Swaps in an antibody Fv against a Eubacteriales nuclease

The target is a nuclease from Eubacteriales, possibly one domain of a larger protein: MEIKDNYTRRAIVVNVVDGDTVDVDIDLGYYMIARHRVRLLRVNSPEKFGETRQAGFAAKEFTTNELLGKEVFLVSKKTDSFKRWLGEIYYNKDGELRNISDELLKSGNAIEYMV

The starting design is an antibody Fv, with heavy-chain and light-chain variable domains: VH: QVQLQESGPGLVKPSETLSLTCTVSGGSISAPKRLWGWIRQPPGKGLEWIGSIYNLELIKYNPSLKSRVTISVDTSKNQFSLKMNSMTAADTAVYYCARDGDYDDDDDELSEDDYFEYWGQGTLVTVSS VL: QSALTQPPSVSGAPGQRVAISCTGSSANIGGGYGVHWYQQLPRTAPKLLIYGNSKRPSGVPDRFSGSQSGTSASLVITGLQPEDEADYFCQSWDVGSDSMVFGTGTKVTVL

Backbone model:
């Protein structure tokens, strides 16, 4: 039997920074909670200023409506720079497991981005 | 307000270790959520990032230099330091220490991260026999 | 690892407009990692000129402006003045190499 760490943690989304970035409280077990900023893998949402301002706020609103305040599953293995982690976020909606990056792509609120 | 000053030897022999210190005044090295970095510039050439420490916890180095570079912090002296082993003539440069900009942590835009607003005056390090 | 590409030099007469390009990749500029610009006067430390693609720190004149599109960025100087003669560097984060990357640098000459 091989024991594997799949890097999946329960978390609560406590803030939505923009369409592809959220702040989460991660349950590390052992009565430990860590607050981190997570950049969503596979997507890039529009900037909330300049020519794309309207689309950027629309993407932020979308992610806010789907995730804010909810318990989610975070899969994250590394940081992208100093201040945020890269990850996938899974959540339950209407009895169905969803991935927010997939939902952003389907809704047109983000474009594909290979990291 | 925040001020940074590099100090250390101006001359280093080939194969030896460079040690530089950045002294911070008008602010605290222990301030939370701050990015402190080392950058160098060979004479007449461009800027090269050496490495940075974020929140006194996360350190990252330029991959091309990582094997011979160490960044450390001395909070009691309000300083952070650079050590670079195995110096060669190619390492002759002006060395700068720097800190990131003053911004609100609840900023909405990711594009506003990972830059330097406050710089030391720089110190020339020459590698020569 | 890889630098952001800038033209080696640009020039203009006083009062004119110059633009400096900064070309990157999907691993940096194209990934939403901000582009920052520094002005370096002769024998001085770099000075932050633009951050977050287009924002000016306090004290930077509005004749300096920045923009980003796709995998490239641009710094525009309007109303060119003699004191603008300097080296200009762009900078971003590169997630592929997990490192901070600077542009190759552009010397602006005021004719």

Numbering runs sequentially along each chain. All structures and binding effects here are predicted by computation, and none is measured in a laboratory.

The Fv sits over the target loop from T79 to R84. Target F82 is surrounded by heavy-chain L35, W49, S52, Y54, L58 and K60 and light-chain W93, while target K83 forms salt bridges with heavy-chain D100 and D113. Light-chain Y33, W93 and V95 meet target D80, and CDR-H3 reaches toward target D18, K48 and F49. Each trial is compared with the parent, the best design so far.

Trial 1 is heavy-chain D114L, in CDR-H3, and it underperforms in silico. The aspartate hydrogen-bonds to target S81, whereas leucine rests against target F82 and K83. The pose shifts, giving CDR-H3 new contacts but costing heavy-chain K60 its hydrogen bonds to target T79 and S81. The added nonpolar contact apparently does not repay these losses.

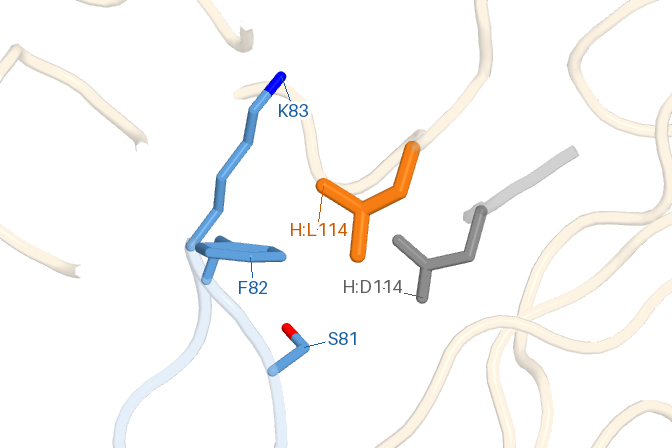
Heavy-chain D114L beside target S81, F82 and K83, with the old side chain gray, the new one orange and target residues blue. Only one of the repeated predictions is pictured each time, with dashes for its possible hydrogen bonds; some don't hold up in repeat predictions, and the text doesn't count them.

Trial 2, light-chain D98R in CDR-L3, brings a large predicted loss. The aspartate only grazes target D80, so a positive charge might seem suitable, yet the variant cannot be placed reliably on the target. The contacts do not explain why.

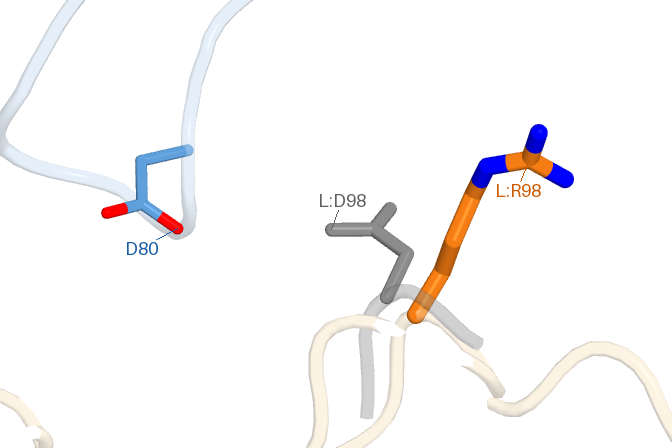
Light-chain D98R near target D80.

Trial 3 combines heavy-chain L35G/S52G, in CDR-H1 and CDR-H2. The modelled interface deteriorates sharply. Both original side chains line the pocket for target F82, and with glycines no dependable binding arrangement emerges. Stripping the pocket walls is a plausible cause, though neither swap is tested alone.

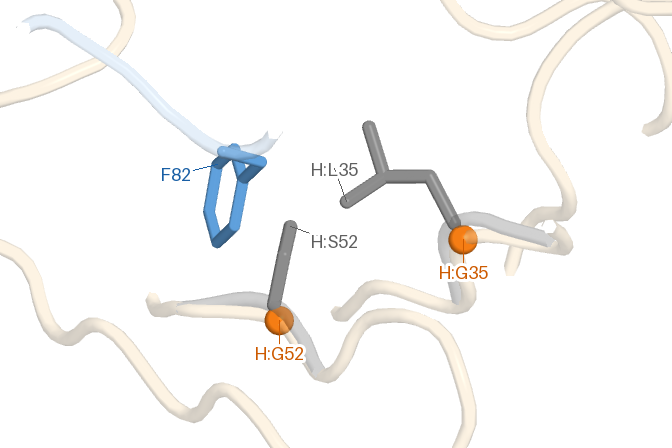
Heavy-chain L35G/S52G around target F82, overlaid on the parent's pose.

With trial 4, light-chain S54R in CDR-L2, predicted affinity rises. Serine has no steady contact, but arginine reaches target F49, whose ring suits a long side chain with a flat, charged tip. Light-chain Y33 and heavy-chain L110 also gain contact with target R39, and heavy-chain D113 pairs with target R84. The gain may come from both the extra reach and this resettling. The variant becomes the parent.

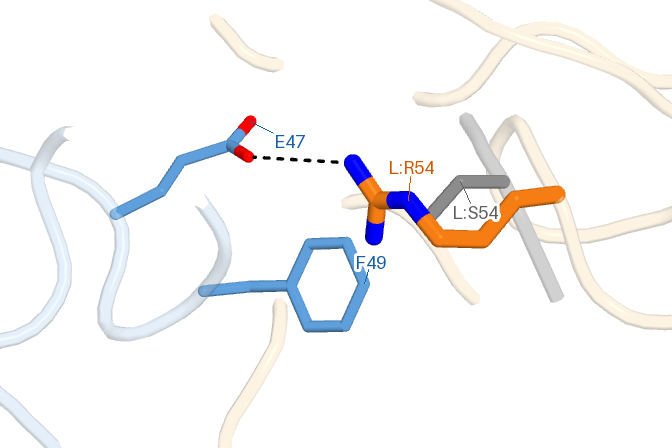
Light-chain S54R with target E47 and F49.

Trial 5, heavy-chain E109R/L110S in CDR-H3, outperforms the parent in silico. The glutamate sits near the like charge of target D18. Arginine instead forms salt bridges with target D18, D20 and E47 and a hydrogen bond to N44, although it lies close to positive R39. At heavy-chain 110, leucine's contact with target R39 and R84 gives way to a serine hydrogen bond to R84. Backbone bonds to target K48 and N44 appear, while the previous trial's D113 salt bridge and Y33 hydrogen bond disappear. Matching the acidic patch is a likely benefit, but the two swaps are not separated. Both are carried forward.

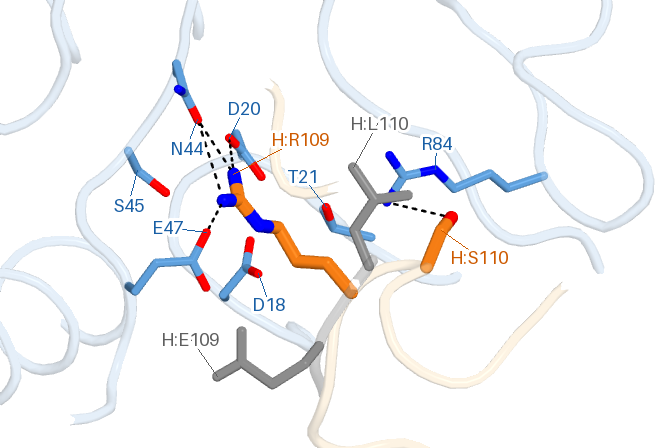
Heavy-chain E109R/L110S among target D18, D20, T21, N44, S45, E47 and R84.

Trial 6 makes heavy-chain P32R in CDR-H1, and predicted affinity is essentially unchanged. Neither residue has a steady contact with the target, so the new charge seems to have nothing to act on. The parent keeps its proline.

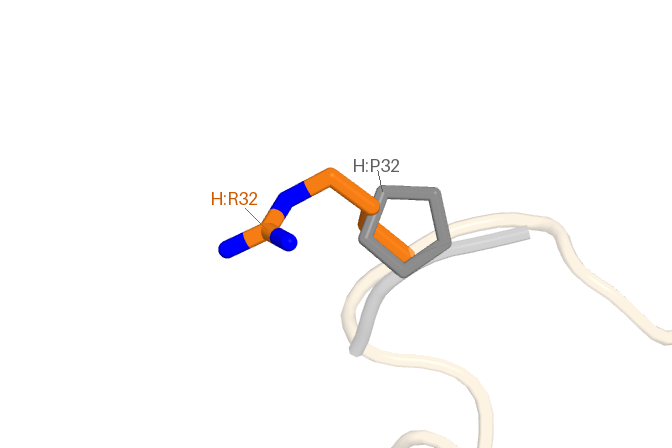
Heavy-chain P32R, with no target residue close enough to draw.

Trial 7 pairs heavy-chain L58F/D114W and gives a large predicted loss. In the parent, CDR-H2 L58 lies against target T79 and F82, and D114 hydrogen-bonds to target S81. With both enlarged, the placement of the Fv becomes uncertain. Crowding around the target loop or loss of the polar contact could be responsible.

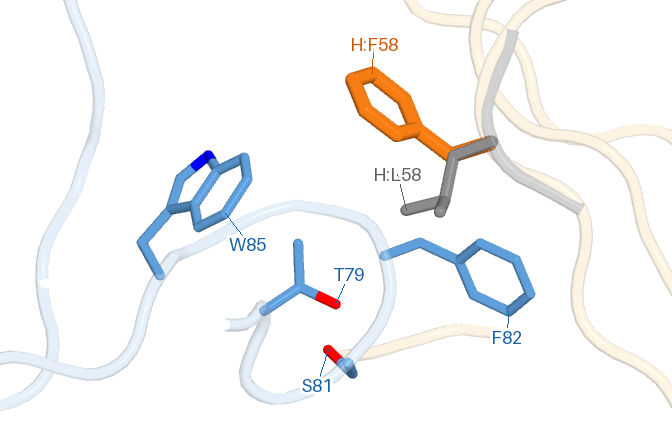
Heavy-chain L58F with target T79, S81, F82 and W85, overlaid on the parent's pose.

In trial 8, light-chain Y33I in CDR-L1, predicted affinity falls steeply. Tyrosine both leans on target D80 and hydrogen-bonds to it, while the shorter isoleucine, lacking a hydroxyl, makes no steady contact. Heavy-chain L58 also loses target T79, and light-chain G30 loses its backbone bond to target N44. The tyrosine probably helps seat the wider interface.

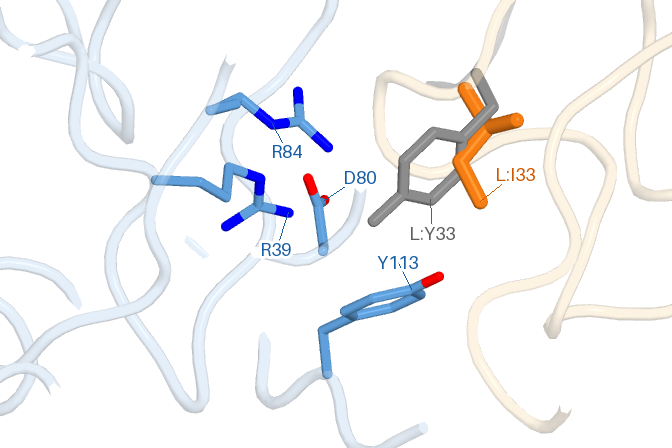
Light-chain Y33I with target R39, D80, R84 and Y113.

Trial 9, heavy-chain Y54F in CDR-H2, performs about as well as the parent in silico. Phenylalanine meets target F82 and K83 just as tyrosine does, which suggests that the hydroxyl adds little. The tyrosine is kept.

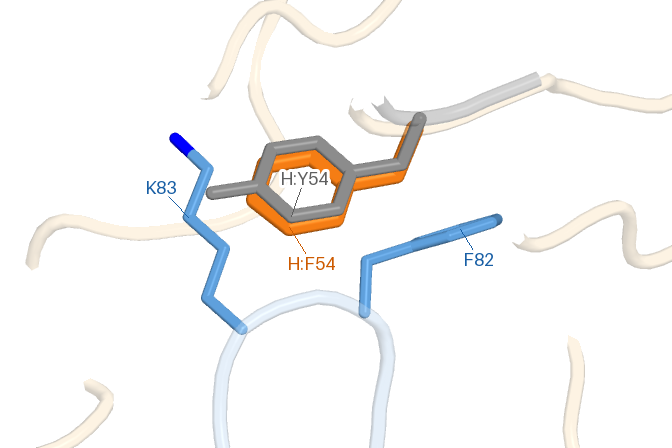
Heavy-chain Y54F beside target F82 and K83.

Trial 10 is heavy-chain S52K, and the modelled interface deteriorates severely. The small serine sits directly against target F82, and the lysine variant has no trustworthy placement. A long, charged side chain probably cannot fit into this pocket alongside the ring.

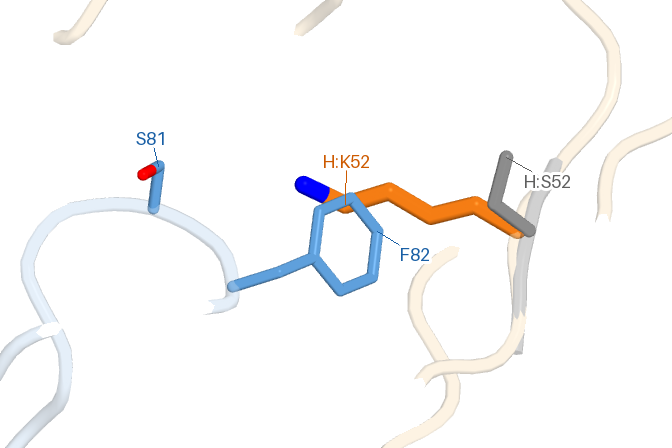
Heavy-chain S52K near target S81 and F82, overlaid on the parent's pose.

Trial 11, heavy-chain S110E, leaves predicted affinity about level. Serine's hydrogen bond to target R84 is lost, and glutamate sits near the like charge of target E47. Both changes look unfavorable, so the contacts do not explain the result, but the position appears tolerant. Serine stays.

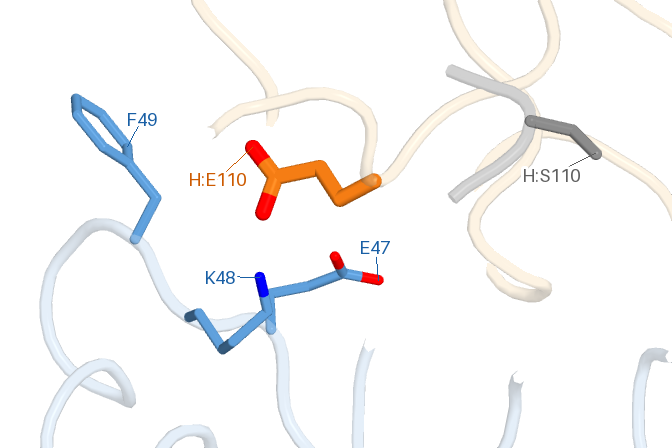
Heavy-chain S110E with target E47, K48 and F49, the parent overlaid on the variant's pose.

Trial 12 joins heavy-chain L35A and light-chain V95S, and it underperforms by a wide margin in silico. The leucine contacts target F82 in the parent, and the CDR-L3 valine contacts target V115. With less nonpolar surface at both sites, no reliable complex is predicted. Either swap, or both, could account for this.

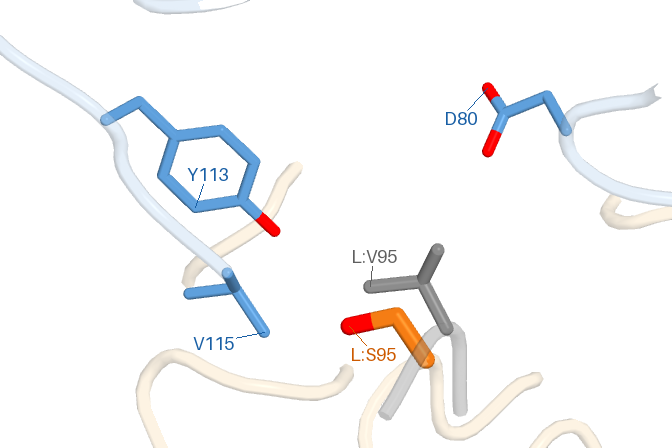
Light-chain V95S with target D80, Y113 and V115, overlaid on the parent's pose.

For trial 13, heavy-chain Y54R, the result is a large predicted loss. Tyrosine lies against target F82 and K83, but with arginine the binding mode is unresolved. Since phenylalanine is tolerated, the likely problems are the missing aromatic ring and a positive charge beside the target's lysine.

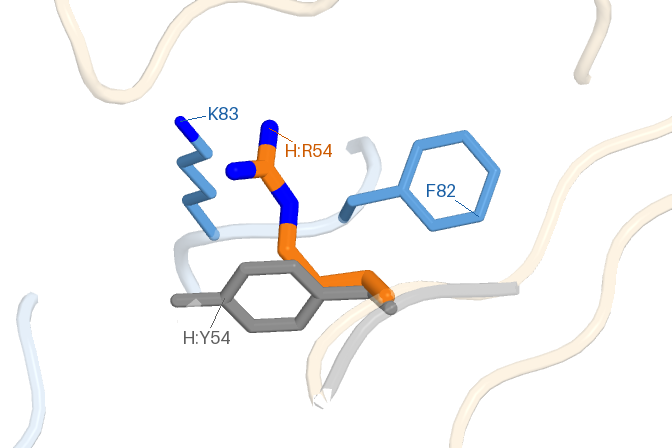
Heavy-chain Y54R beside target F82 and K83, overlaid on the parent's pose.

Trial 14, heavy-chain Y103D in CDR-H3, yields a predicted gain. Neither residue contacts the target steadily. Further along the loop, however, heavy-chain D108 now meets target F49, and heavy-chain R109 adds contact with target T21 and a backbone hydrogen bond to target D18. The effect seems indirect, perhaps through the shape of the loop. This variant becomes the parent.

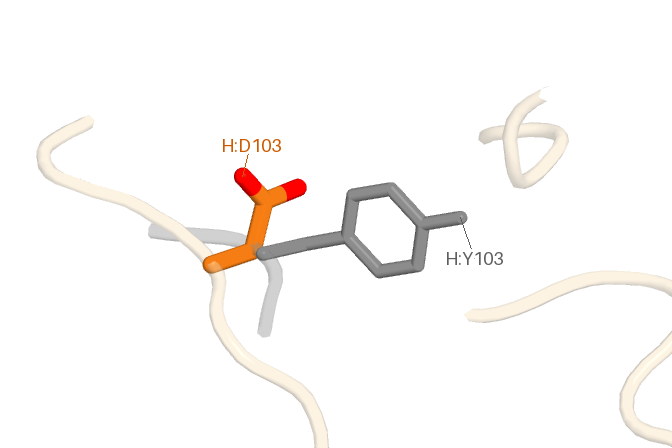
Heavy-chain Y103D, with no target residue close enough to draw.

Trial 15 makes heavy-chain Y54L/D113P, and predicted affinity falls sharply. Leucine retains contact with target F82 and K83, while proline loses the aspartate's faint contact with target S81 and R84. Heavy-chain R109 loses its backbone bonds to target D18 and R84, though a like-charge approach between heavy-chain D108 and target D18 also disappears. Proline may distort CDR-H3, and leucine may fit less well than a ring, but their shares are unknown.

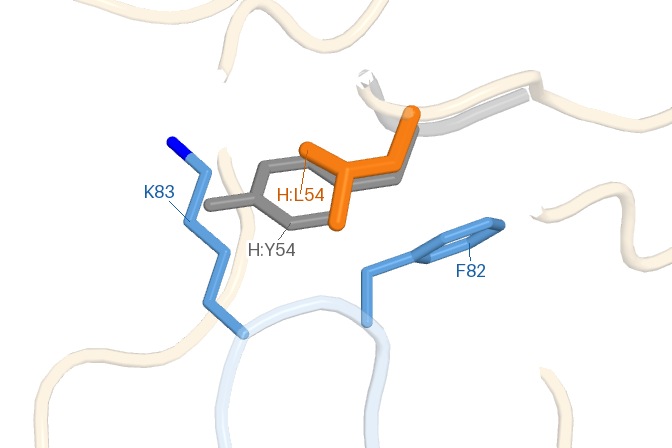
Heavy-chain Y54L beside target F82 and K83.

The best design is that of trial 14, carrying heavy-chain Y103D/E109R/L110S and light-chain S54R. It far outperforms the starting design in silico, and its interface is predicted with confidence.

Its sequence is: VH: QVQLQESGPGLVKPSETLSLTCTVSGGSISAPKRLWGWIRQPPGKGLEWIGSIYNLELIKYNPSLKSRVTISVDTSKNQFSLKMNSMTAADTAVYYCARDGDDDDDDDRSSEDDYFEYWGQGTLVTVSS VL: QSALTQPPSVSGAPGQRVAISCTGSSANIGGGYGVHWYQQLPRTAPKLLIYGNRKRPSGVPDRFSGSQSGTSASLVITGLQPEDEADYFCQSWDVGSDSMVFGTGTKVTVL

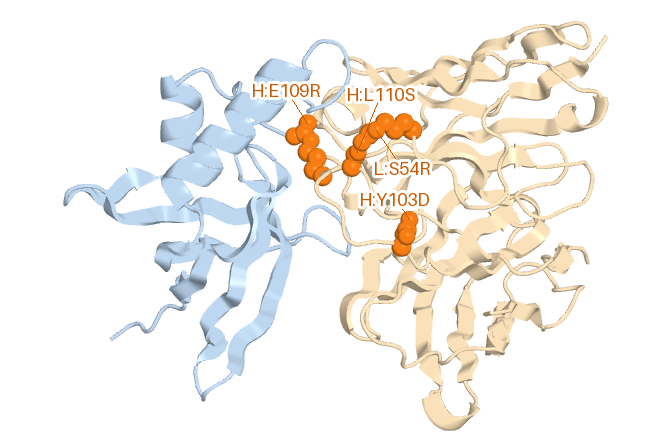
The whole final complex, with the target pale blue, the binder pale orange and the side chains that differ from the start as orange spheres.

The predictions favor a snug pocket for target F82, built from heavy-chain L35, W49, a small S52, L58, K60 and an aromatic ring at 54, together with light-chain W93. Around it, they favor light-chain Y33 at target D80, nonpolar light-chain V95 at target V115, heavy-chain D100 opposite target K83, and aspartate at heavy-chain 114. Further out, the favored design places heavy-chain R109 in the acidic patch around target D20 and E47 and light-chain R54 against target F49, with heavy-chain D103 apparently helping indirectly. Heavy-chain 32 and 110 tolerate the swaps tried.

The predictions disfavor positive side chains at heavy-chain 52 or 54 and light-chain 98, isoleucine at light-chain 33, and leucine at heavy-chain 114. On the weaker evidence of paired swaps, they also argue against hollowing out or crowding the F82 pocket, and against proline at heavy-chain 113.